# Reading mutations in a nanobody against a GATA-type domain protein

The target is a GATA-type domain-containing protein from a Chloroflexota bacterium.

Target sequence: MAFDRPSHVCPVCGYPDLRQPPWRGDSGSFEICSSCGTHFGYEDAAGGDVLARPARYLVLREKWKAAGYPWFSPSRRPPSGWDPIRQLRRITERNRSDED

Starting nanobody, numbered sequentially rather than by an antibody scheme: EVQLAESGGGLVEPGGSLRLSCAASGRTFSDLSMGWGRQAPGKQRELVATIYYNGRINYVDSVKGRFTISRDNAKNTVYLQMNSLKPEDTAVYYCNAAYHDDDGRASNSWGQGTQVTVSS

This is the structural model for those sequences.
Amino acid sequence: MAFDRPSHVCPVCGYPDLRQPPWRGDSGSFEICSSCGTHFGYEDAAGGDVLARPARYLVLREKWKAAGYPWFSPSRRPPSGWDPIRQLRRITERNRSDED
Amino acid sequence: EVQLAESGGGLVEPGGSLRLSCAASGRTFSDLSMGWGRQAPGKQRELVATIYYNGRINYVDSVKGRFTISRDNAKNTVYLQMNSLKPEDTAVYYCNAAYHDDDGRASNSWGQGTQVTVSS
């Protein structure tokens, strides 16, 4: 399992190794991203408004950027060579592929 | 693995107060982000209050000003003081610990729950 484990990308900051997707339908994961500290199912719930969820991620992203891209987890060190701007670019460049 | 033991639920009249407690073990408590979720019949579980490992506190709007979360790192315990209780606060309340496991991924532990009933 260690060599073939599923992982999911944080929609706020681009961190690539979430254990679960942030949401399965209306059920949030309640996990906290190691990188940006977003608490899925809670800070991104938007009062149950699924259509507002992407706008909520942008708000959370701007808050993380304004705080200087802090690494959240107290017990896990950032990956070697961690660059939060490069990390974030993974999800903004992916969105640019055919649609930019 | 984190083990959670919550207590303090009960039956109370509207406007009353309860204090929930949750003792945690199995990991360094000061690394845990602690919280309280609740689940009413036929509804999904929602987190209502969280105190993160770095001391940041967050509440949902429906409990702000009425509920207070706090932690005592020396006792490995998180508390929820619930004041001005309303019938819509009736639910099973679950202690929650959020942390990063030995694989470095986000994980959650939940307690078995304590019933809070607010009835007029």

All structures and outcomes here are computed predictions, and none has been tested by experiment.

1. Is the variant with Y52W, in the binder's CDR2 loop, expected to bind worse than the starting design? Yes, far worse. Y52 rests against target I32 and H39 and hydrogen-bonds to H39. With tryptophan, the binder finds no reliable placement on the target. The larger ring, which lacks a hydroxyl, may not fit the space that tyrosine fills. The starting design remains the parent, the best so far and the base for the next variant.

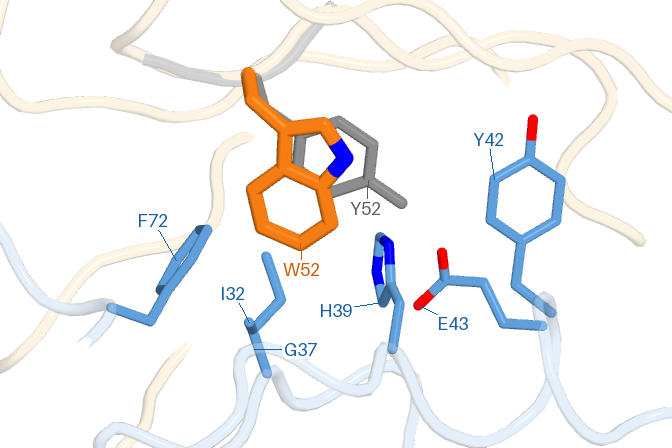
Y52W laid onto the parent's pose near target I32, H39 and F72, with the old side chain gray, the new one orange and target residues blue. Throughout, dashed lines are the polar contacts of just the one model drawn; the text counts only contacts that most of the models share.

2. Could N58T in CDR2, with H100L and N108F in CDR3, boost predicted affinity? No, predicted binding falls steeply, and the parent stays. In the parent, N58 lies against target Y42 and bonds to it through its own backbone. H100 hydrogen-bonds to target S34, S73 and the backbone of I32, and N108 to the backbone of target F30. The variant has no dependable pose. Leucine and phenylalanine cannot make side-chain hydrogen bonds, a plausible cost, but no single mutation can be blamed.

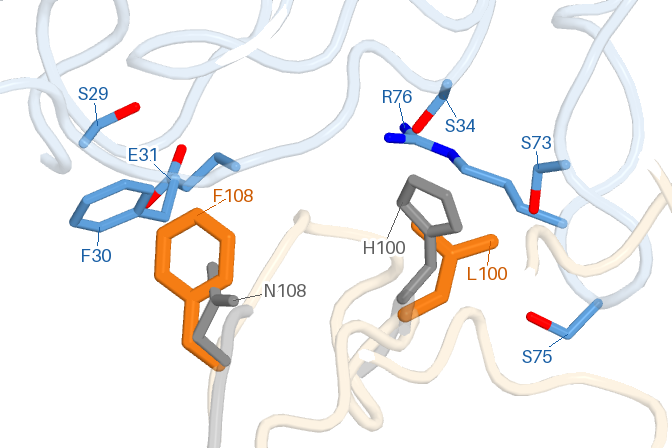
H100L and N108F laid onto the parent's pose, near target F30, S34 and S73.

3. Does the variant with Y52H and Y53K in CDR2 and S107T in CDR3 bind less well than the parent in the model? Yes, much less well, and it is dropped. Beside Y52, the binder's Y53 lies against target F72 and P74 and hydrogen-bonds to the F72 backbone, while S107 only grazes target R19. No convincing complex forms. Losing both tyrosines from a largely nonpolar patch is the likelier cause, though the mutations are not separated here.

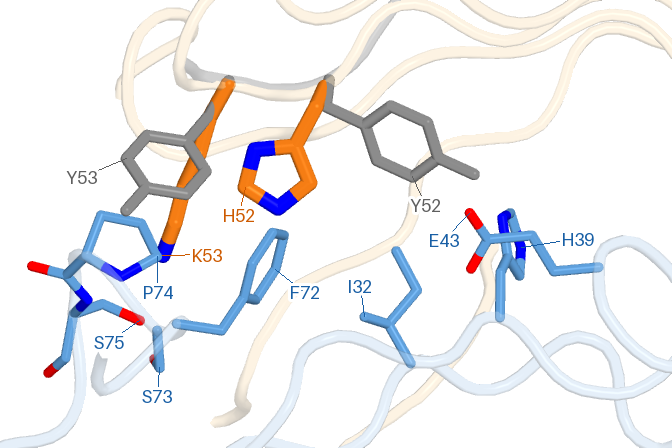
Y52H and Y53K laid onto the parent's pose, near target I32, H39, F72 and P74.

4. Is the R56H variant, changed in CDR2, predicted to bind worse? Yes, by a wide margin, so the parent stands. R56 forms a salt bridge with target E43, and with histidine the binder's position becomes uncertain. Histidine is shorter and mostly uncharged at neutral pH, which suggests that this design needs a positive charge within reach of E43.

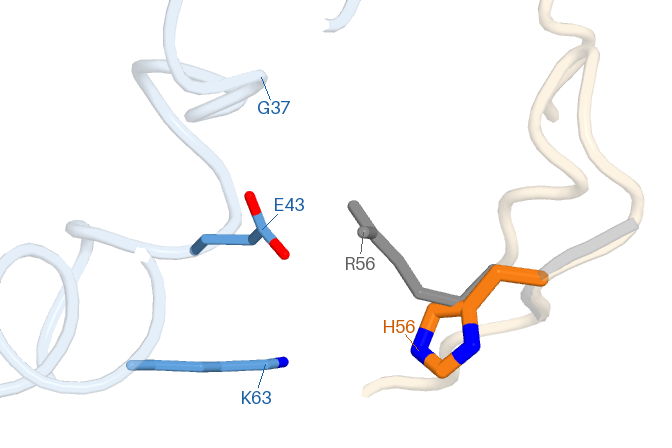
R56H laid onto the parent's pose, near target G37, E43 and K63.

5. Could Y52L strengthen the modelled binding? No, it is predicted to weaken binding greatly, and it is not kept. Again the model cannot place the binder with confidence. Leucine is hydrophobic enough for target I32, but it has neither a flat ring nor a group to hydrogen-bond with target H39. Hydrophobicity alone appears insufficient here.

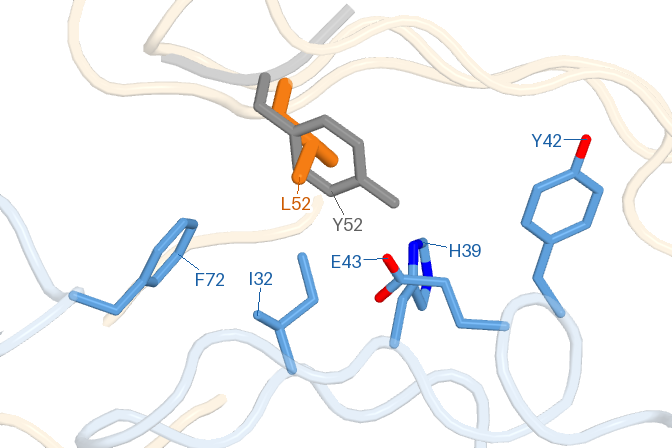
Y52L, shown with target I32, H39 and F72.

6. Does the variant with S33N, in CDR1, have weaker predicted binding than the parent? No, it binds better in the model and becomes the new parent. Serine scarcely reaches target I32 and F72, whereas the slightly larger asparagine sits against both, probably filling a gap. Binder Y52 also gains contact with target F72, and R56 bonds to the backbone of target G37. Binder H100 gains contact with target R76, but loses its bond to the I32 backbone and its packing against S34 and F72.

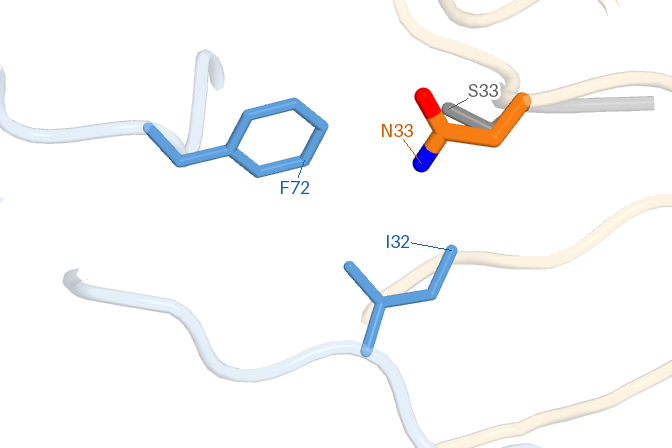
S33N, shown with target I32 and F72.

7. Is the G104E variant, changed in CDR3, going to bind worse in the prediction? No, better, and G104E is carried forward. In the parent, the backbone of G104 hydrogen-bonds to target R19, and glutamate instead lies against that residue. An acidic side chain may suit an arginine neighbor, although no salt bridge appears. Elsewhere, binder R105 is no longer close to the like-charged target R5, T50 bonds to target Y42, L47 meets target H39, and H100 regains its bond to the target I32 backbone. The benefit may therefore be partly indirect.

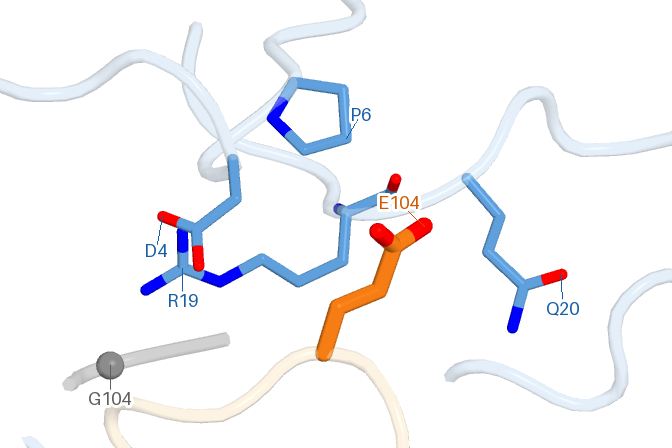
G104E with the old binder laid onto the new pose, near target P6, R19 and Q20.

8. Could A106Y, also in CDR3, raise the computed affinity? No, it is predicted to reduce binding, so alanine stays. A106 makes no lasting contact in this parent. Tyrosine brushes target R19, Q20, S29, F30 and E31 without settling against any of them. It seems to add bulk with little in return, though these contacts do not fully explain the loss.

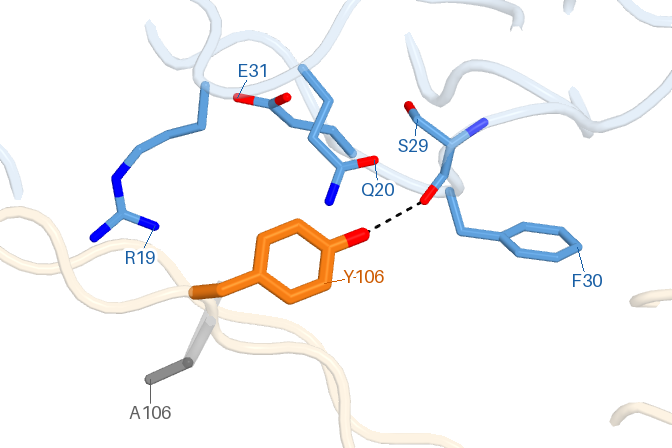
A106Y, shown with target R19, Q20, S29, F30 and E31.

9. Does the variant with D31L in CDR1, N58R in CDR2 and R105Q in CDR3 bind less well than the parent, as computed? No, it is predicted to bind better, and all three mutations join the parent. L31 keeps the contact with target P74, offering a nonpolar side chain to a nonpolar ring. R58 still lies against target Y42, gives up the backbone bond to it, and takes over the salt bridge to target E43 from R56. Q105 just reaches target R19, where R105 had no stable contact. In the framework, binder R45, L47 and A49 gain contacts with target F30, G41 and Y42, respectively, while V60 leaves Y42. Binder N33 also leaves target F72. The credit belongs to the set, since none of the three is tested alone.

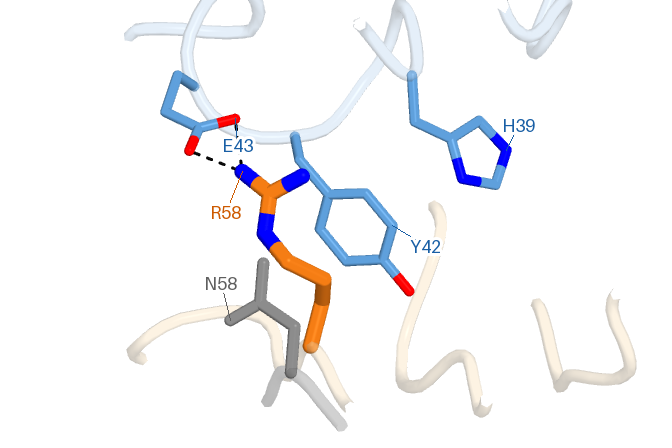
N58R, shown with target H39, Y42 and E43.

10. Is the variant with Y52N, plus D101Q and D102S in CDR3, expected to bind worse? Yes, drastically, and it is discarded. Y52 by now touches target I32, H39 and F72. The backbone of D101 bonds to target R76, which D102 lightly touches. The variant yields no trustworthy pose. Its failure fits the earlier losses of Y52, but removing two negative charges near an arginine could also contribute.

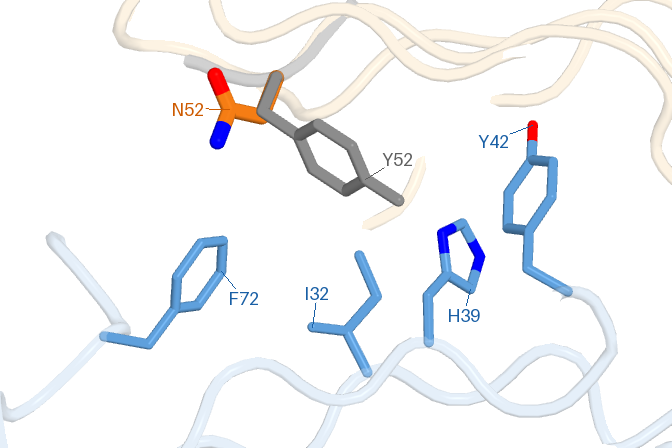
Y52N laid onto the parent's pose, near target I32, H39 and F72.

11. Could L31R improve binding in the model? No, predicted binding drops sharply, and leucine stays. L31 rests on target P74, while arginine only skims P74 and S75. Binder R45, L47 and T50 also lose contacts with target F30, G41 and H39, respectively, although R58 gains a backbone bond to target Y42. Both aspartate and leucine pack against the proline, so the trouble may be arginine's length or positive charge rather than polarity as such.

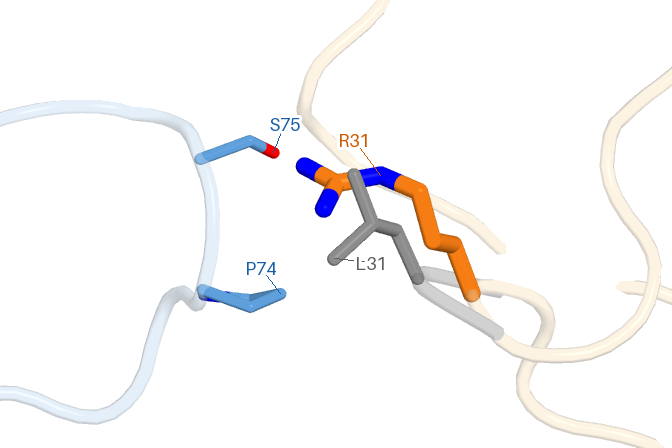
L31R, shown with target P74 and S75.

12. Does the N33Y variant bind less well than the parent in the model? Yes, far less well, so asparagine is retained. N33 touches target I32, and tyrosine reaches H39 as well, but the whole binder shifts. Binder L32 replaces L31 on target P74, R45 leaves target F30, and L47 leaves target H39. Binder R56 renews its bonds to target G37 and E43, evidently without making up the loss. This site seems to have room for a little more than serine, but not for a large ring.

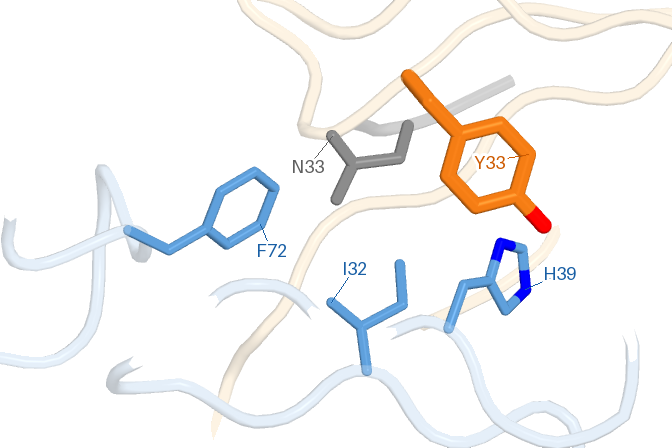
N33Y, shown with target I32, H39 and F72.

13. Is the T50L variant, changed in CDR2, predicted to bind worse? Yes, worse, and the parent is unchanged. T50 lies against target H39 and Y42 and hydrogen-bonds to Y42 through both side chain and backbone. Leucine keeps the packing but loses both bonds. Binder Y59 and V60 pick up contacts with target Y42, and D102 with target R19, while the framework contacts gained in variant 9 disappear. A small side chain with a hydroxyl appears to seat Y42 better.

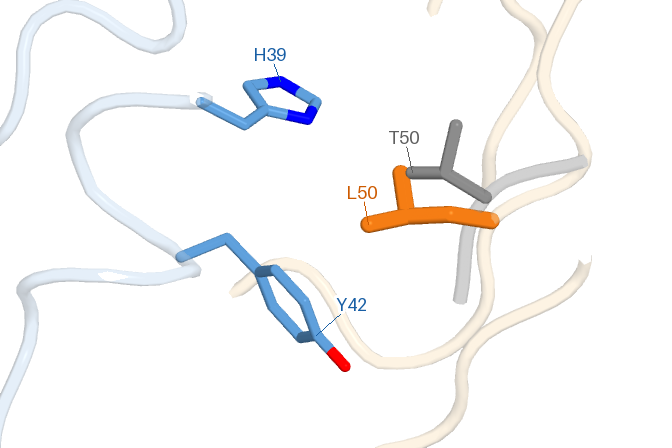
T50L, shown with target H39 and Y42.

14. Could S107T on its own boost predicted affinity? No, binding is expected to stay about level, and the parent keeps serine. The extra methyl group turns a glancing touch on target R19 into real packing, with no evident benefit. The tolerance of threonine here also suggests that the tyrosine mutations caused the failure of variant 3, although that variant had a different parent.

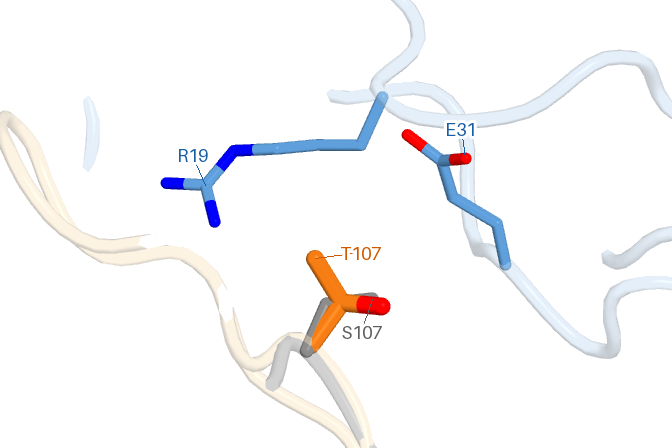
S107T, shown with target R19 and E31.

15. Does the D102W variant have weaker computed binding than the parent? Yes, much weaker, and it is set aside. D102 hardly touches target R76, whereas tryptophan lies against target S75 and R77. Binder Q44 gains a hydrogen bond to target S27, and R45 loses target F30. These contacts do not account for so large a drop. Losing a negative charge beside two target arginines is one possible cause.

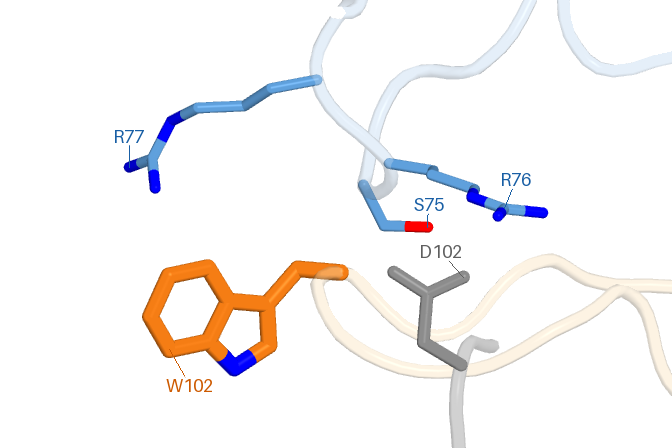
D102W with the old binder laid onto the new pose, near target S75, R76 and R77.

16. Is the variant with Y52K and N54L in CDR2 and D102T in CDR3 expected to bind worse? Yes, far worse, so none of them is kept. The model finds no credible docking. In the parent, N54 and D102 have only marginal contacts, with target F72 and R76 respectively. Putting a charged lysine where Y52 meets target I32 and F72 is the obvious suspect, but the other mutations may share the blame.

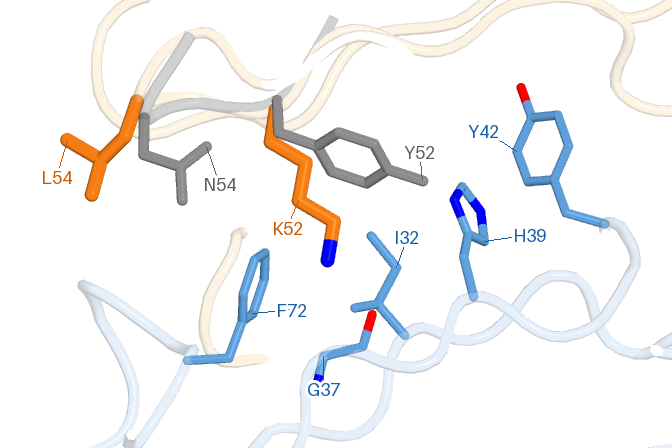
Y52K and N54L laid onto the parent's pose, near target I32, H39 and F72.

17. Could Y52A tighten the modelled binding? No, it is predicted to loosen binding a great deal, and tyrosine stays. The binder still docks, but alanine touches only target F72, losing I32 and the packing and hydrogen bond with H39. Binder N33 regains target F72, and R58 and V60 add contacts with target Y42, while those of variant 9 at R45, L47 and A49 vanish. With larger, smaller, polar and nonpolar replacements all faring badly, tyrosine's pairing of ring and hydroxyl seems to be what this site needs.

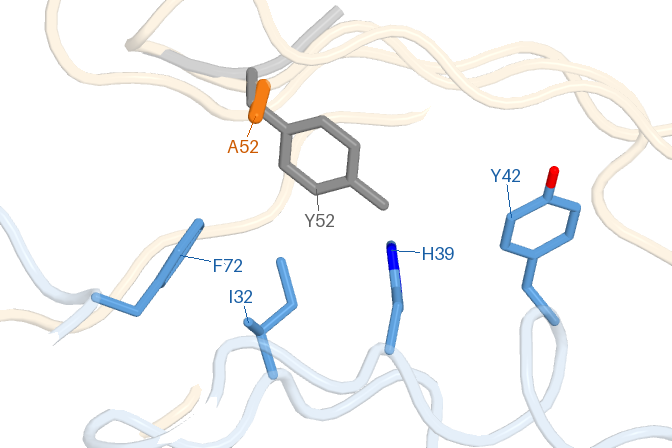
Y52A, shown with target I32, H39 and F72.

The best design overall is variant 9, which carries D31L, S33N, N58R, G104E and R105Q. It has a confidently modelled interface and is predicted to bind far better than the starting design.

Final sequence: EVQLAESGGGLVEPGGSLRLSCAASGRTFSLLNMGWGRQAPGKQRELVATIYYNGRIRYVDSVKGRFTISRDNAKNTVYLQMNSLKPEDTAVYYCNAAYHDDDEQASNSWGQGTQVTVSS

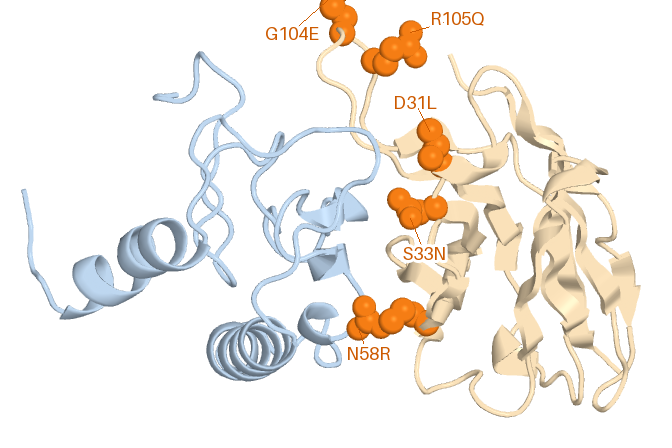
The final complex, with the target pale blue, the binder pale orange and side chains that differ from the start as orange spheres.

So what does this target want from a binder? The predictions favor tyrosine at binder position 52, against target I32, H39 and F72, with a modest asparagine at 33 and a small threonine at 50 that hydrogen-bonds to target Y42. They favor an arginine within reach of target E43, supplied first by position 56 and finally by 58. Leucine at 31 suits target P74, and glutamate is preferred to glycine at 104, though its contact with target R19 does not persist in the final model.

The predictions also support keeping binder Y53 on target F72 and P74, H100 bonded to target I32, S34 and S73, and N108 bonded to the target F30 backbone, although these are only ever mutated in groups. Framework R45, L47 and W110 cover target F30, and L47 and A49 also meet target Y42. The changes to avoid are replacing Y52, placing arginine at 31 or leucine at 50, and adding large aromatic rings at 33, 102 or 106. Those rings all reach more target residues, yet each lowers predicted binding.